Interviewer: We have an antibody Fv aimed at a CopZ-family metallochaperone from Lamprocystis, a small protein of the kind that carries copper in bacteria. Structures and verdicts alike come from computation, not from the bench, so whether any variant truly binds is unknown.
Target sequence: MSIELKVTGMTCQHCARAVSRALASVPGVEGAAVKLETGMALIEGQVPAEPLIRAVVDAGYQAELFVPD
Starting heavy and light chains: VH: QVQLVQSGAEVKKPGASVKVSCKASGYTFTDYGISWVRQAPGQGIEWMGWIIPEDGDTNYAQKVQGRVTMTTDRSTSTAYMDLRSLRSDDTAVYYCARIIEFDPYSPPGVFGMGVWGQGTTVTVSS VL: DVVMTQSPLSLPVTLGQPASISCRSSQSLVFGKNLILLNWFQQRPGQSPRRLIYKASNRSSGVPDRFSGSGSGTDFTLKISRVEAEDVGFYYCMQNIQLPYTFGGGTKVEIK
How does this starting design sit on the target?

Designer: Both chains take part in the model. I'll tag binder residues heavy or light, numbered straight along each chain; untagged residues are the target's. Heavy I100 and F102, in the third heavy loop, rest on a small nonpolar patch: I100 on G31, A32, A33 and L42, F102 on S20 and A33. Around it lie charges. Heavy R98 pairs with E44, heavy D103 with R17, and light R51 with E30. Heavy Y32 lies against L42 and E44 and hydrogen-bonds to E44. Light F31 covers R21, light L35 meets A24, and light Y54 covers V29 and E30. One blemish is heavy D31, which sits near the like-charged E4.

Interviewer: The first variant changes two residues in that third heavy loop. Any binding penalty from heavy I100P with heavy F102W?

Designer: Yes, a predicted penalty, so the baseline stays. The model finds no placement it trusts for this variant, so its new contacts can't be read. What is at stake is the cover I100 and F102 give the nonpolar patch. Proline is a stiff, smaller stand-in for isoleucine, which may hurt, but the pair can't be separated.

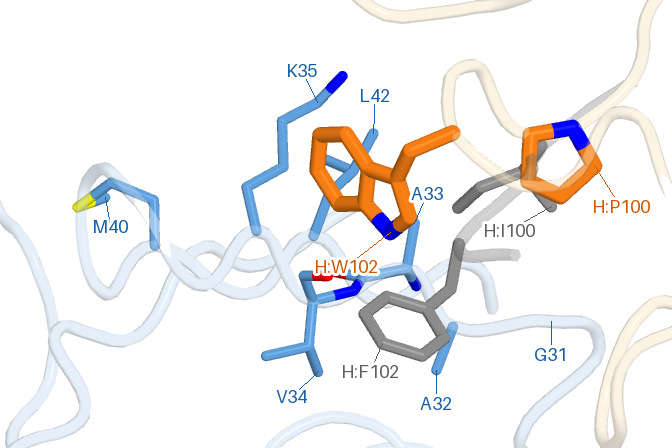
Heavy I100P and heavy F102W laid onto the earlier design's pose, old side chains gray, new ones orange and target residues blue, including G31, A32, A33 and L42. The close-ups each come from a single predicted structure, whose polar contacts are dashed; only those that persist from model to model count as bonds in the text.

Interviewer: Next, three substitutions in the heavy chain: Y32F in the first loop, and F102W and D103Y in the third. Is binding lost?

Designer: Yes, binding is predicted to decline, and the baseline is unchanged. Again there is no reliable placement to inspect. In the baseline, heavy Y32 hydrogen-bonds to E44 and heavy D103 pairs with R17. Phenylalanine has no hydroxyl and tyrosine no negative charge, so both polar links are probably forfeited. Which substitution matters most stays open.

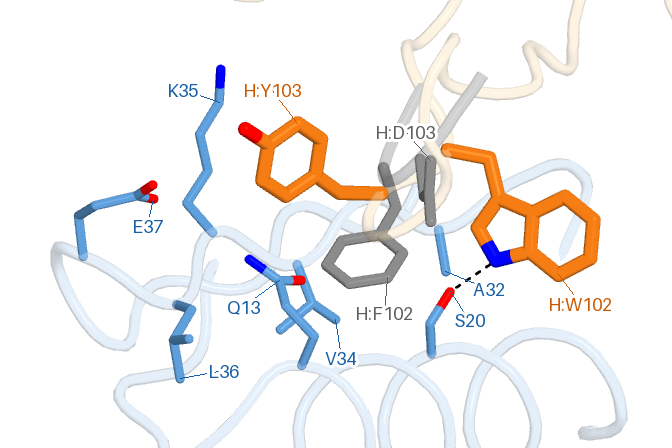
Heavy F102W and heavy D103Y, with S20, A32 and Q13 among the target residues drawn.

Interviewer: Could I trouble you to assess whether heavy Y32L with heavy E54K, in the first and second loops, makes a better or a worse binder?

Designer: A worse one, by prediction, and it is set aside. The variant's own contacts are too uncertain to use. Heavy Y32 starts out against L42 and E44, while heavy E54 only grazes K35. Leucine can't make tyrosine's side-chain hydrogen bond, and the lysine brings a positive charge towards another lysine, so both changes look unhelpful on paper.

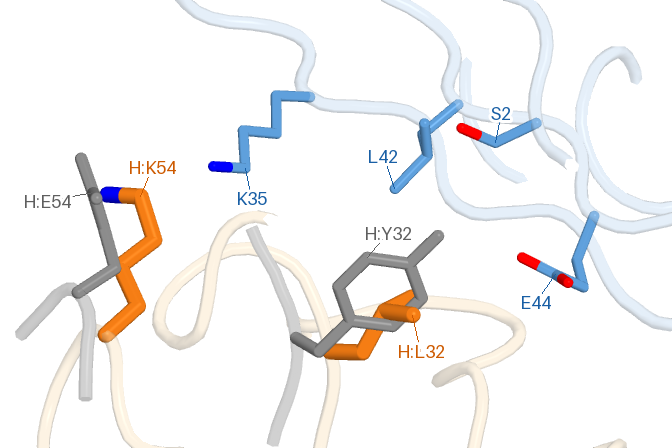
Heavy Y32L and heavy E54K, shown with S2, K35, L42 and E44 of the target.

Interviewer: Would heavy F102H, paired with light N34G in the first light loop, hurt the binder's grip on the target?

Designer: No, the grip is expected to hold steady, though with no gain the baseline stays. Heavy H102 keeps S20, adds a hydrogen bond to it and reaches R17, but gives up A33. Nearby, heavy I100 trades L42 for E44. Light position 34 has no lasting contact either way. The new polar contact may roughly repay the lost nonpolar one.

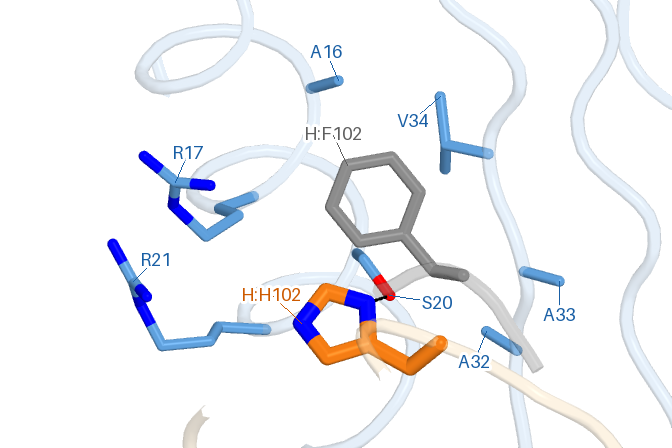
Heavy F102H, with R17, S20, R21 and A33 among the target residues drawn.

Interviewer: Does heavy F102L, together with light L35G, strengthen binding?

Designer: No, binding is predicted to get weaker, and the baseline stands. The model can't settle this variant's interface. Before the change, heavy F102 covers S20 and A33, and light L35 rests on A24. Glycine has no side chain to rest there, and leucine is smaller than phenylalanine, so lost nonpolar cover is a fair guess.

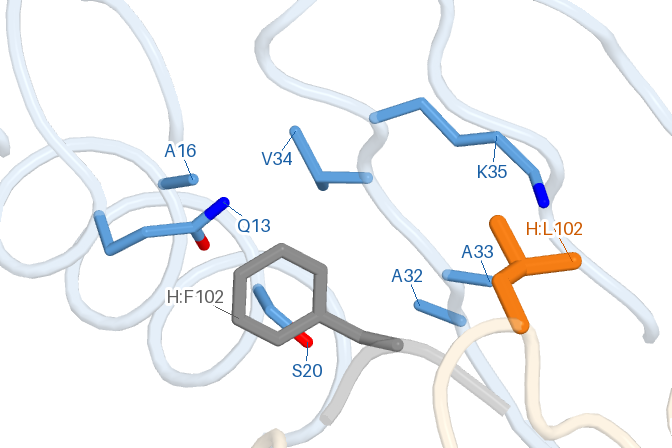
Heavy F102L laid onto the earlier design's pose, with S20, A32 and A33 among the target residues drawn.

Interviewer: Can you tell me whether heavy S106I with heavy F111D, both in the third loop, improves or worsens binding?

Designer: Neither; it looks neutral in the predictions, and isn't carried forward. Heavy I106 gains contact with Q13 and R17, where serine had only brushed R17. Heavy D111 drops A24 and G31 and ends up near E30, an unfriendly neighbour for an acid. Heavy V110 takes over A24 and G31, I100 reaches E44, and F102 lets go of S20. Gains and losses plausibly cancel.

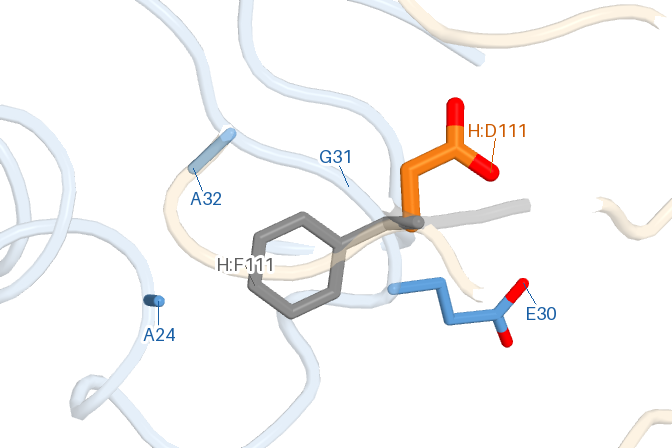
Heavy F111D, drawn with A24, E30, G31 and A32 of the target.

Interviewer: Any binding penalty from heavy E101F with light G32D?

Designer: None; it's a predicted bonus, and both substitutions enter the baseline. Light G32 merely skims R21, whereas D32 forms a salt bridge with it. Heavy F101 stays marginal, just grazing A32 and A33 where the glutamate grazed A33. The new pairing of opposite charges is the likelier reason, though the two were never tested apart.

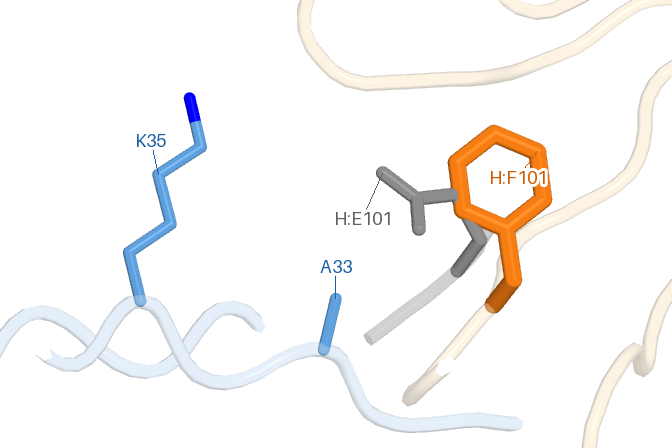
Heavy E101F, shown with A33 and K35 of the target.

Interviewer: From that new baseline, is binding lost with heavy F102V and heavy S106W?

Designer: No, it's gained, according to the model, and this pair becomes part of the baseline. Heavy F102 had been covering S20, A24 and A32; V102 only lightly meets S20 and A32. Heavy W106, meanwhile, settles against R17, which serine scarcely reached. Heavy I100 swaps A33 and L42 for E44. A broad aromatic ring beside an arginine is often favourable and may outweigh the thinner contact at 102.

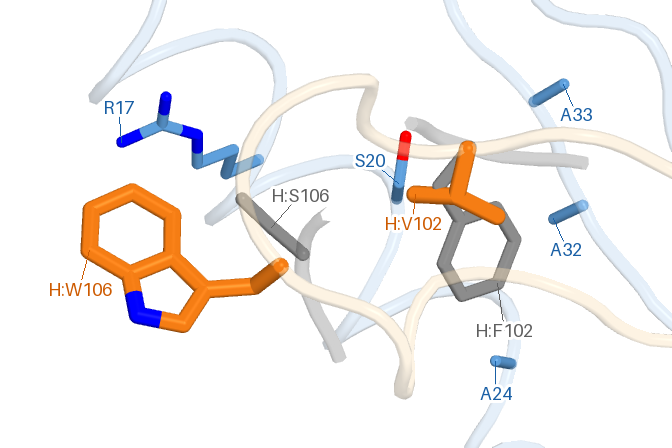
Heavy F102V and heavy S106W, with R17, S20, A24, A32 and A33 of the target.

Interviewer: Could I trouble you again: do heavy I100W and light F31Q make a better or a worse binder?

Designer: A far worse one, in prediction, so neither is kept. Heavy W100 holds G31 and E44 and gains L42, but loses A32. Heavy Y32 loses its packing against L42 and E44, and light Q31 no longer holds R21, which F31 had covered. Heavy V102 picks up A33, and D31 is no longer near E4. The bulkier tryptophan may crowd out Y32, but the loss at light 31 could matter as much.

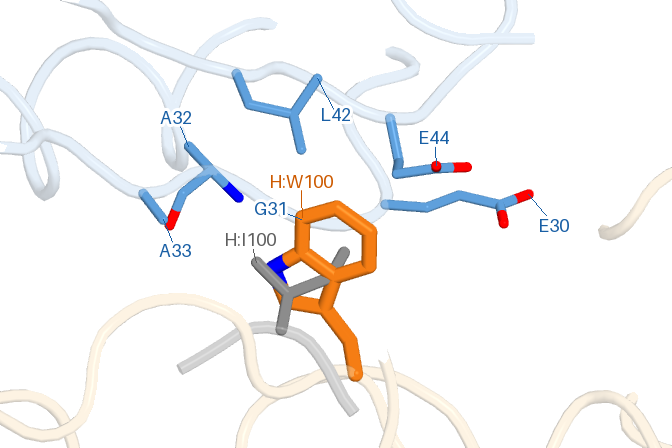
Heavy I100W, with G31, A32, L42 and E44 among the target residues drawn.

Interviewer: Would the variant with heavy P104F and light Y54F hurt the grip?

Designer: No, it is predicted to improve it, and both substitutions are carried forward. Heavy P104 had no lasting contact, while F104 lies against R21. Light F54 loses tyrosine's hydrogen bond to the G28 backbone, but still covers V29 and E30 and now G28 too. Light N58 supplies a hydrogen bond to that same backbone, and light R51 packs more closely with E30. The added aromatic contact probably helps, with credit shared.

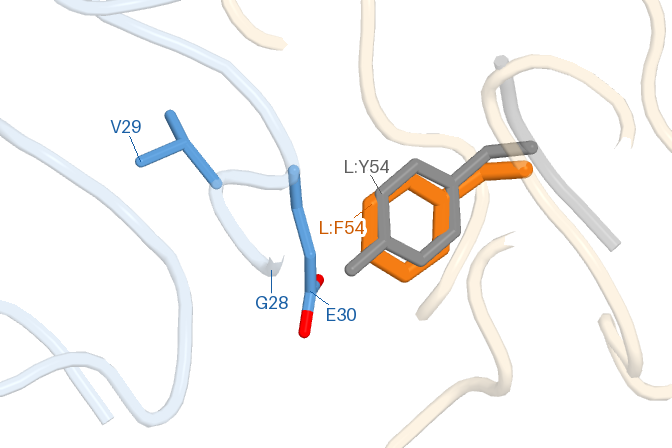
Light Y54F, shown with G28, V29 and E30 of the target.

Interviewer: Does heavy V102F, with light L35I, strengthen binding?

Designer: No, binding is predicted to get much weaker, and the baseline keeps V102 and L35. The contacts don't account for a drop that size. Light I35 touches A24 and S25 just as leucine did. Heavy F102 only grazes A32, where valine grazed S20 as well, and heavy Y105 even gains R17.

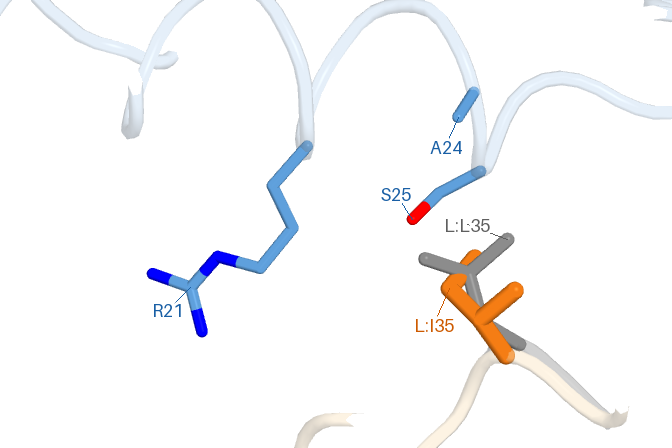
Light L35I, shown with R21, A24 and S25 of the target.

Interviewer: Light L35I returns, now with heavy Y105G and light Y101L. Does that improve or worsen binding?

Designer: It improves it, the model says, and all three join the baseline. Light I35 again keeps A24 and S25, so isoleucine is at least tolerated there. Heavy G105 just brushes R17, and light position 101 has no steady contact before or after. Heavy I100 exchanges E44 for A33, V102 adds G31, and D31 gives up a salt bridge with K35 for contact with L42. More nonpolar contact on the patch may be the benefit, but no single substitution can claim it.

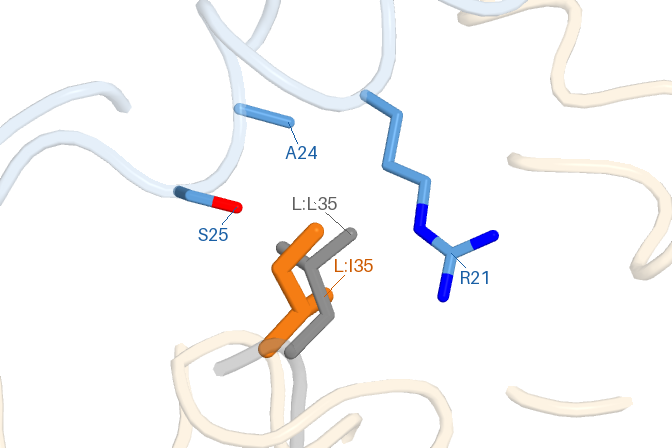
Light L35I in this second variant, shown with R21, A24 and S25 of the target.

Interviewer: Any binding penalty from heavy Y32D with heavy E54D?

Designer: Yes, a large one by prediction, and the baseline is kept. Heavy Y32 had L42 and E44, including the hydrogen bond; D32 holds nothing, and an acid is poorly matched to E44. Heavy E54 had by now formed a salt bridge with K35, and D54 loses it. Aspartate has the same charge but is shorter, which may be why. Heavy D31 also loses L42, and I100 gives up A32 and A33 for E44.

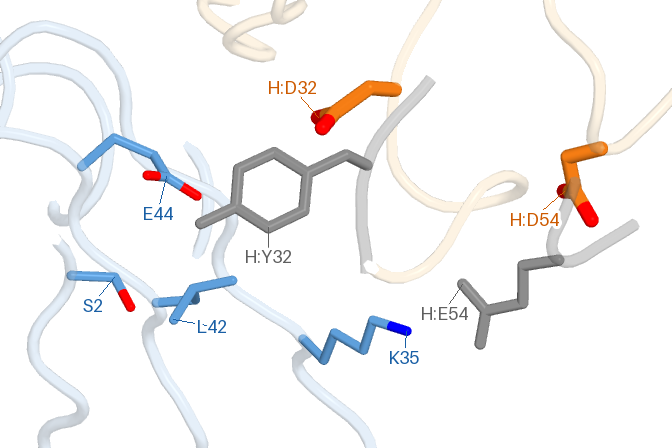
Heavy Y32D and heavy E54D, shown with S2, K35, L42 and E44 of the target.

Interviewer: Is binding lost with heavy I100L and heavy V102F?

Designer: Yes, it is predicted to decline sharply, and neither is adopted. Heavy L100 keeps G31 and A32 but trades A33 and L42 for E44. Heavy F102 holds everything valine did and adds A24. Heavy F104 gains a hydrogen bond from its backbone to R21, and light S61 touches Q46. Those extras evidently don't compensate; the weaker nonpolar cover at 100 is one possible cause.

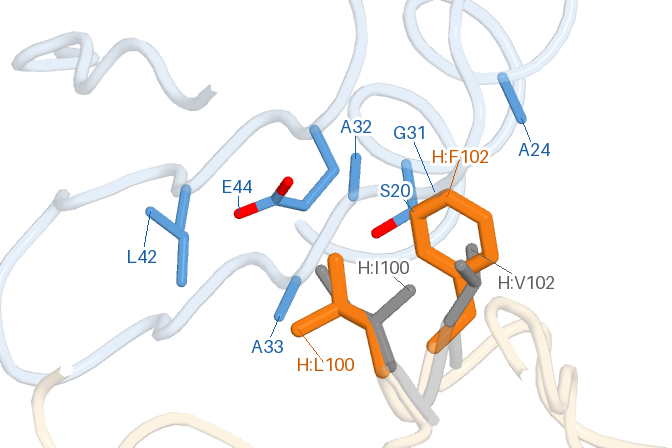
Heavy I100L and heavy V102F, with S20, G31, A33, L42 and E44 among the target residues drawn.

Interviewer: And heavy V102F with heavy P108D: a better binder or a worse one?

Designer: Worse, in the model's judgement, so the baseline stands. Heavy F102 gains A24 but loses S20. Position 108 has no lasting contact as proline or aspartate. The telling change is at heavy D103, which loses its salt bridge with R17; that lost charge pairing may explain the decline.

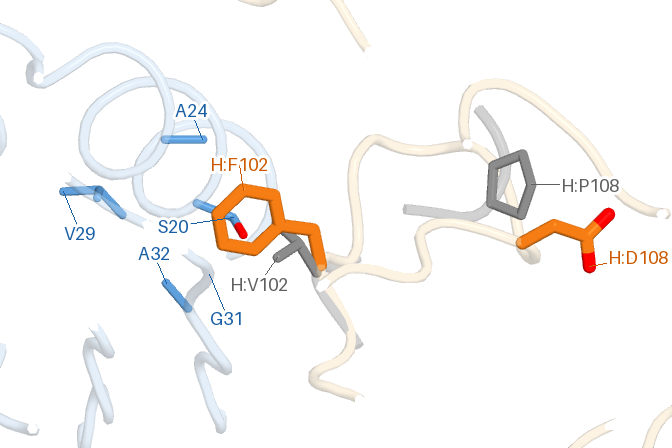
Heavy V102F and heavy P108D, with S20, A24, G31 and A32 among the target residues drawn.

Interviewer: So where does the design end up?

Designer: The best design is the baseline from the variant with heavy Y105G, light L35I and light Y101L. It also carries heavy E101F, F102V, P104F and S106W, and light G32D and Y54F. It is predicted to bind far better than the start.
Final heavy and light chains: VH: QVQLVQSGAEVKKPGASVKVSCKASGYTFTDYGISWVRQAPGQGIEWMGWIIPEDGDTNYAQKVQGRVTMTTDRSTSTAYMDLRSLRSDDTAVYYCARIIFVDFGWPPGVFGMGVWGQGTTVTVSS VL: DVVMTQSPLSLPVTLGQPASISCRSSQSLVFDKNIILLNWFQQRPGQSPRRLIFKASNRSSGVPDRFSGSGSGTDFTLKISRVEAEDVGFYYCMQNIQLPLTFGGGTKVEIK

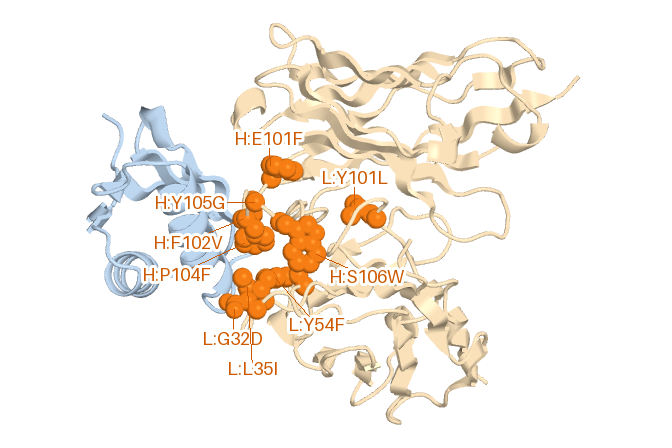
The whole final complex, target pale blue and binder pale orange, with side chains that differ from the start as orange spheres.

Interviewer: What does this target want from a binder?

Designer: The predictions favor a compact nonpolar centre ringed by matched charges. For G31, A32, A33 and L42, keep isoleucine at heavy 100: proline, tryptophan and leucine all appear in losing variants, though always with company. At heavy 102, valine sits in the best design. Returning to phenylalanine loses each time, again never alone, so extra bulk there looks risky.

R17 and R21 favor acids and aromatic rings: heavy D103 and W106 near R17, and light D32 and F31 with heavy F104 around R21. E44 suits heavy R98 and the tyrosine at heavy 32, whose replacements all lose in combination. K35 suits a glutamate at heavy 54; lysine and the shorter aspartate both sit in losing pairs.

On the light chain, position 35 wants a nonpolar side chain, leucine or isoleucine, against A24 and S25, and glycine looks unwise. R51 answers E30, F54 covers G28 to E30, and K55 and N58 hydrogen-bond to the backbone there. Above all, avoid placing like charges together or trading away an established contact for sheer size.